# Fitting a nanobody to a PqqD family protein

The site on this bacterial PqqD family protein mixes oily side chains with arginines and aspartates. A binder must cover the nonpolar patches without stranding nearby charges, which give up water as the surfaces meet. All structures and binding outcomes here are computed predictions, not assay results.

Target: MARPPANLLERVPRPRVEHFIQPETGRVTLKVPRFENRLLRRLFGWLNRSPTVDFRLDEIGSFVWLRMDGARTVGRISEETRAHFGQRVEPAYERVGLFCRNLLRDGLIRLDGSEPAR

Starting nanobody: QVQLQESGGGLVQPGGSLRLSCAASGLTSSIKEMGWFRQAPGKEREFVAMIIWGLGGTDYADSVKGRFTISRDNGKNTVYLQMDSLKPEDTAVYYCAASSELPFLASDAKNYDSWGQGTQVTVSS

In silico complex, binder last:
Amino acid sequence: MARPPANLLERVPRPRVEHFIQPETGRVTLKVPRFENRLLRRLFGWLNRSPTVDFRLDEIGSFVWLRMDGARTVGRISEETRAHFGQRVEPAYERVGLFCRNLLRDGLIRLDGSEPAR
Amino acid sequence: QVQLQESGGGLVQPGGSLRLSCAASGLTSSIKEMGWFRQAPGKEREFVAMIIWGLGGTDYADSVKGRFTISRDNGKNTVYLQMDSLKPEDTAVYYCAASSELPFLASDAKNYDSWGQGTQVTVSS
């Protein structure tokens, strides 16, 4: 059984994929490389770049993703999300933490240890 | 446009198992997530499980964790809900849903834009 990371709320998420913001809605769309035929895709990707699949995030997911900046902890992101959306996201720490774990499982983010800026 | 069809519902005794299937057809390339919701008589529709299409991430309602498993068929546009250790409280109409977005809160039904007609699951001795 996999154990949850100790001190998840103290970890600092950082994107591993490119994104763009849809101008009309403000929604984030993730550009996720395909992994199916990795060897063949790598060969053709040299000439054509690896093809991606678009994953649009909803309003709250977009807000959270944009705060995964390599400086904010999961805990701080949770507090900012609660402050912005209120009851819609309660319990905020659990839900942001779950979202982060799902993104980590899918290879869309990495988690760094947090170091205070000087 | 995406059409969803559920199957596999039925009557089962407490402690038993059922496997629900949901087949997607139509504009299936737009699907980014599929999930299951359920609605018991007199109650609101509630989230059961979801799977992110292509990426494989899953989530479950607390009431079904460890008993239900969502999965997807490789090479087909079909998701399954394996339901083990069924309880009378699991009695409901089960709905398949699909989304063209990855929702932050999988439990929010309004983030799903395609729905099946439902299949009845009854857990009774």

Numbering runs sequentially along each chain, not by an antibody scheme. Each round edits one nanobody residue in the parent, the best design so far.

## Nonpolar side chains in CDR3 and CDR2

Round 1 makes Phe104→Thr in CDR3. The starting design has no reliably modelled placement on the target, so the phenylalanine has no known partners. Predicted affinity decreases, and Phe104 stays. The variant's placement is equally uncertain, leaving no contacts to explain the result.

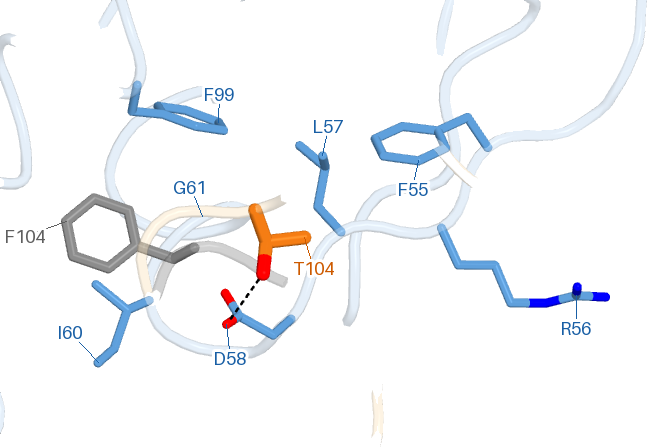
Phe104→Thr near target Asp58, Ile60 and Phe99, with the old side chain gray, the new one orange and target residues blue. Only one of the repeated predictions is pictured each time, with dashes for its possible hydrogen bonds; the text counts only contacts that most of the models share.

Round 2 tries Gly54→Phe in CDR2, again with no dependable contacts beforehand. The variant scores above the starting design and becomes the parent. The ring lies against target Arg34, Val53 and Phe55, probably filling space that glycine cannot reach.

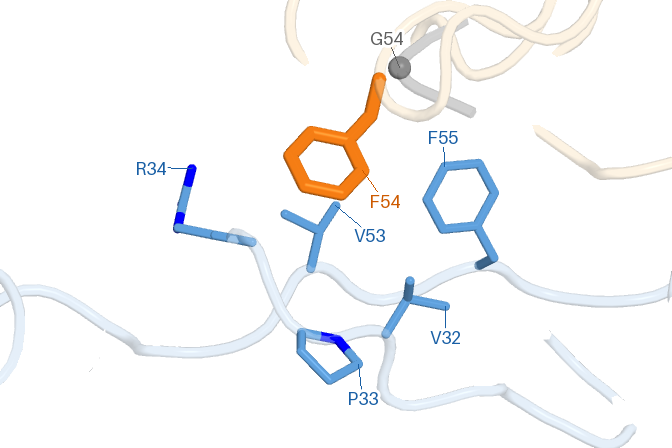
Gly54→Phe with target Arg34, Val53 and Phe55.

## CDR3 at target Arg95

In round 3, Leu105→Asp replaces a leucine resting against target Arg95. Predicted affinity increases sharply, and the edit is kept. Aspartate preserves the packing and adds a salt bridge, so the gain likely comes from giving the arginine a well-placed countercharge.

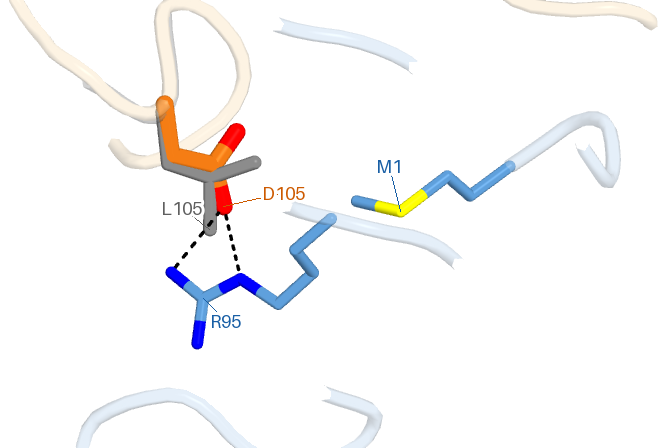
Leu105→Asp with target Met1 and Arg95.

Round 4 lengthens that salt-bridging side chain with Asp105→Glu. The edit is predicted to destabilize the complex, so aspartate remains. Glutamate makes the same contacts with target Arg95; its extra methylene may worsen the geometry or cost more flexibility on binding.

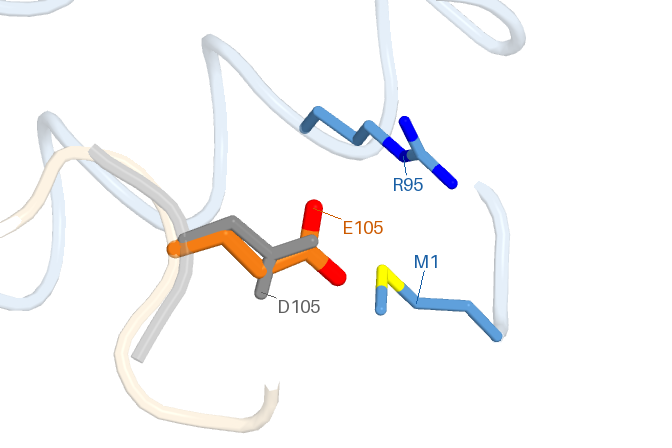
Asp105→Glu with target Met1 and Arg95.

## Polar edges of CDR2 and CDR3

Round 5, Asp59→Tyr, replaces a CDR2 residue that forms a salt bridge with target Arg101. It scores below the parent and is dropped. Tyrosine packs against target Asn102 and hydrogen-bonds to that residue's backbone and to target Asp106. These neutral contacts apparently cannot repay the lost ion pair.

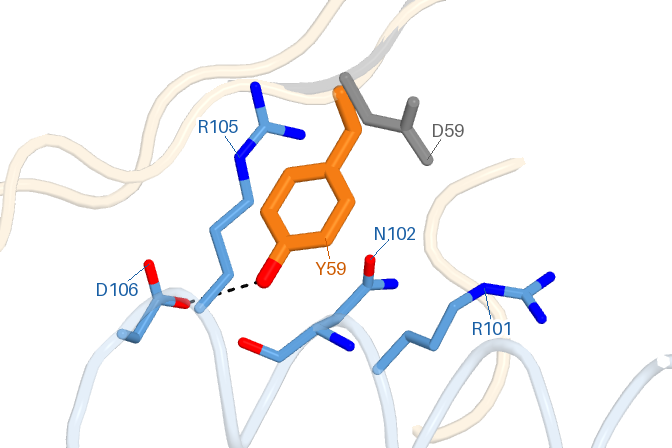
Asp59→Tyr with target Arg101, Asn102 and Asp106.

Asn111→Ser, in round 6, shortens a CDR3 residue that only grazes target Asp58. Predicted affinity is higher, and this becomes the parent. Serine has no persistent contact with the target, so the interface offers no clear explanation.

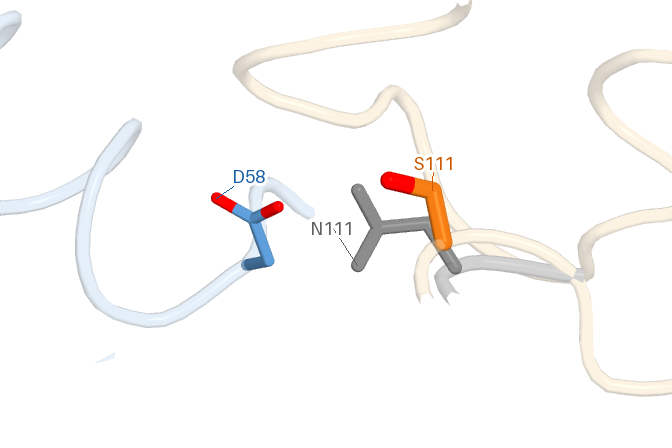
Asn111→Ser with target Asp58.

## Around the target's Val53–Leu57 stretch

Round 7 introduces Phe54→Glu, where the ring touches target Arg34, Val53 and Phe55. Predicted affinity is essentially unchanged, and phenylalanine is retained. Glutamate still packs against target Val53 and forms a salt bridge with Arg34, but loses Phe55. Meanwhile, nanobody Lys32 gains a hydrogen bond to the target's Asp54 backbone, and nanobody Leu55 leaves target Asp106. Polar gains seem to balance the lost packing.

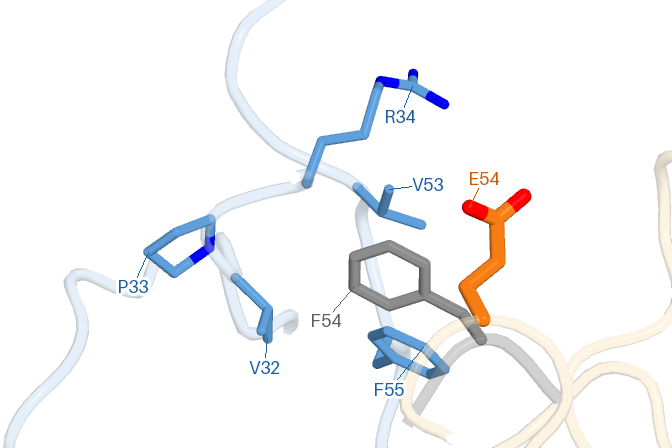
Phe54→Glu with target Arg34, Val53 and Phe55.

Round 8 makes Lys32→Tyr in CDR1, where lysine lies against target Phe55. The edit is expected to reduce affinity greatly and is discarded. Tyrosine touches the same residue, so the contacts leave the drop unexplained. Positive charge or flexibility may matter beside target Phe55 and the acidic Asp54.

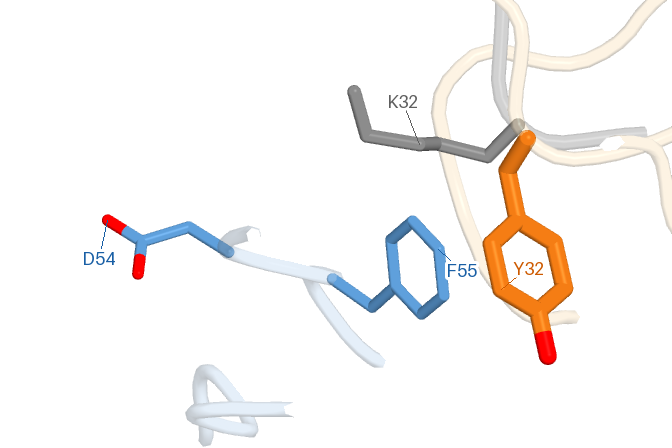
Lys32→Tyr with target Asp54 and Phe55.

## CDR3 from the rim to the centre

In round 9, Ser107→Asp alters a residue that just brushes target Met1. The variant scores level with the parent and is not adopted. Aspartate finds no lasting partner, suggesting it faces solvent. Packing also lapses between nanobody Leu55 and target Asp106, and between nanobody Asp105 and target Arg95, without evident cost.

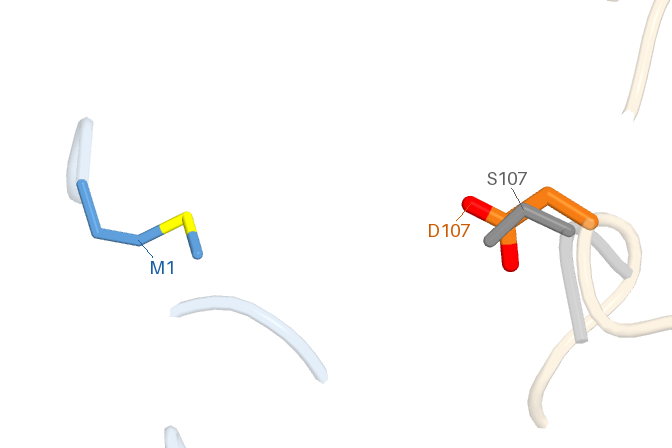
Ser107→Asp with target Met1.

Round 10 tests Leu102→Gln. The leucine nestles against target Phe55 and Leu57, and its backbone hydrogen-bonds to that of target Arg56. Predicted affinity decreases steeply, so leucine stays. Glutamine keeps these contacts and adds a backbone bond to target Asp58. However, nanobody Lys32 and Phe54 both lose target Phe55, with Phe54 picking up target Val32. Burying a polar amide in an oily patch probably costs desolvation energy and disturbs neighbouring packing.

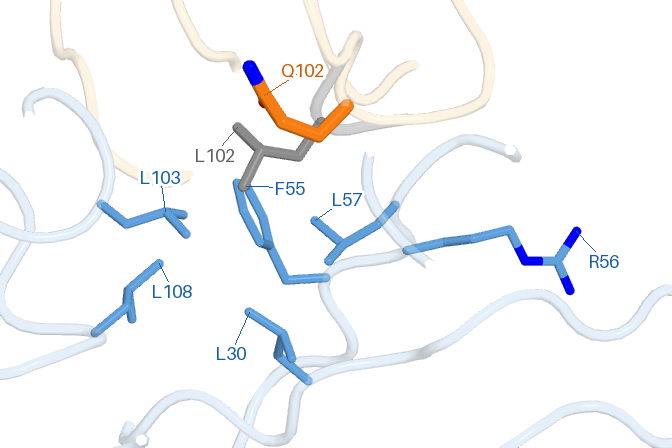
Leu102→Gln with target Phe55, Arg56 and Leu57.

## CDR2 along the target helix

Round 11 repeats Asp59→Tyr, now with Ser111 in the parent and the aspartate still paired with target Arg101. Predicted affinity is again lower, and Asp59 remains. Tyrosine packs against target Asn102 and hydrogen-bonds to Asp106, while nanobody Phe54 loses target Arg34. The salt bridge is lost in both attempts, making it the likeliest cause.

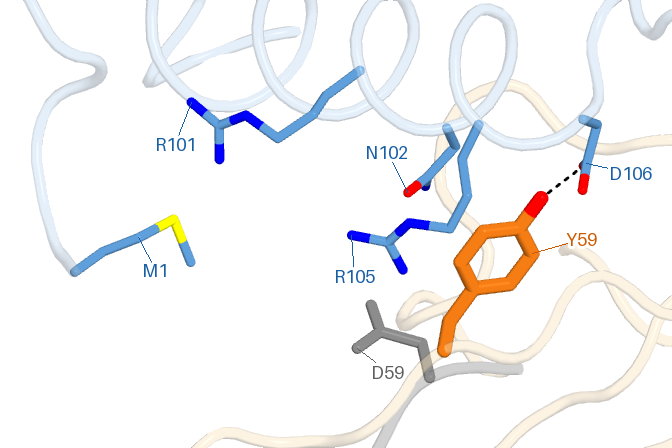
Asp59→Tyr with target Arg101, Asn102 and Asp106.

Round 12, Gly57→Tyr, adds a ring where glycine only skims target Arg105 and Asp106. It is predicted to destabilize the complex severely and is rejected. Tyrosine packs against both residues and hydrogen-bonds to target Asn102 and Arg105, but nanobody Thr58 loses its backbone hydrogen bond to Arg105. The rigid ring may push the loop out of position.

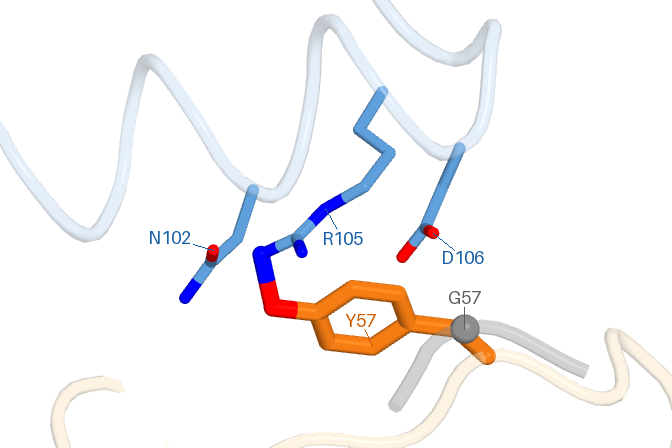
Gly57→Tyr with target Asn102, Arg105 and Asp106.

## CDR1 beside target Phe55

Round 13 applies Lys32→Arg to the lysine resting on target Phe55. The edit is expected to enhance affinity and is carried forward. Arginine packs against target Val53 as well as Phe55, and hydrogen-bonds to the Asp54 backbone. Nanobody Leu55 gains target Val32, while nanobody Phe54 loses target Arg34. Unlike tyrosine, arginine preserves the charge and flexibility, and its broad guanidinium group probably improves the fit.

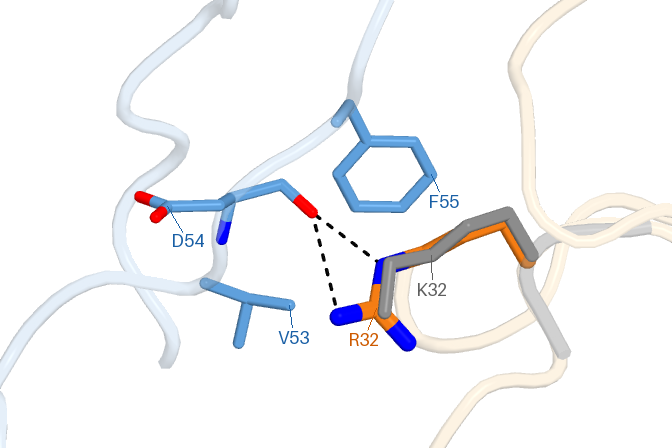
Lys32→Arg with target Val53, Asp54 and Phe55.

## The interface margins

Round 14 makes Ser107→Leu, where serine now has no stable target contact. Predicted affinity holds steady, and serine stays. Leucine reaches target Met1, but touching a possibly mobile chain end seems to add little. As with aspartate, the position appears tolerant.

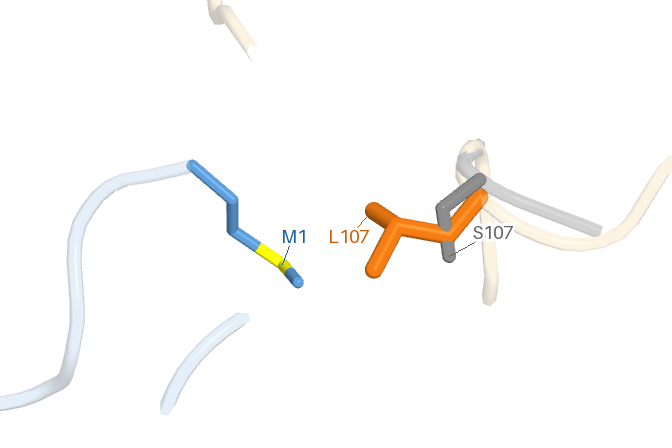
Ser107→Leu with target Met1.

Round 15 places Gly57→Arg at the glycine lightly touching target Arg105 and Asp106. It scores about the same as the parent, which is retained. Arginine packs against those residues and target Asn102, forming a salt bridge with Asp106 but approaching the like-charged Arg105. Nanobody Asp59 gains a salt bridge to target Arg105, and nanobody Leu55 loses target Leu108. These effects plausibly cancel, suggesting that size alone does not explain tyrosine's penalty.

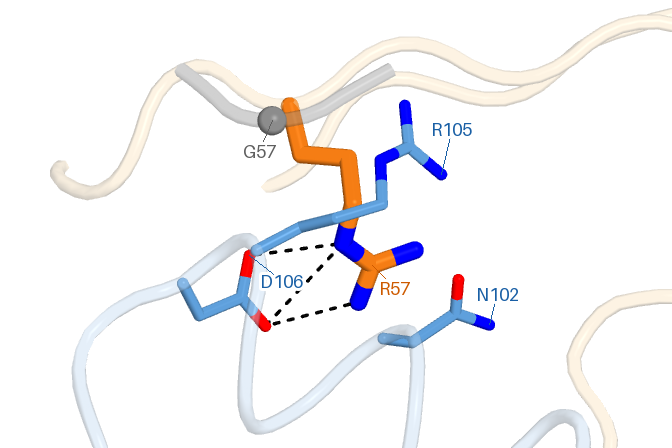
Gly57→Arg with target Asn102, Arg105 and Asp106.

## What the target asks of a binder

The best design carries Lys32→Arg + Gly54→Phe + Leu105→Asp + Asn111→Ser. Its interface is confidently modelled, and its predicted affinity is far higher than the starting nanobody's.

Final nanobody: QVQLQESGGGLVQPGGSLRLSCAASGLTSSIREMGWFRQAPGKEREFVAMIIWFLGGTDYADSVKGRFTISRDNGKNTVYLQMDSLKPEDTAVYYCAASSELPFDASDAKSYDSWGQGTQVTVSS

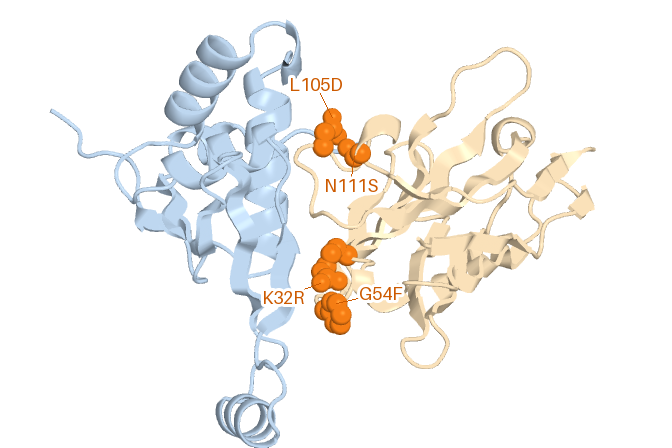
The final complex, with the target pale blue, the nanobody pale orange and side chains that differ from the start as orange spheres.

The predictions favor covering target Phe55 with nonpolar side chains, here nanobody Ile52, Phe54, Leu55 and Leu102, flanked by Arg32. Glutamate also serves at position 54. Nanobody Phe104 supplies another hydrophobic anchor against target Ile60, Gly61, Arg95, Val96 and Phe99.

Around these anchors, they favor acids facing arginines: nanobody Asp105 at target Arg95, and Asp59 near target Arg101, although that pair is not among the final model's contacts. Nanobody Glu101, never edited, bridges target Arg27 and Arg56. The backbones of nanobody Thr58, Leu102 and Phe104 add hydrogen bonds. Serine is preferred to asparagine at 111, while 107 tolerates both substitutions tried.

The predictions argue against tyrosine at nanobody positions 32, 57 and 59, glutamine at 102, threonine at 104, and lengthening Asp105 to glutamate. Extra contacts seem worth little when they cost a salt bridge or backbone hydrogen bond already in place.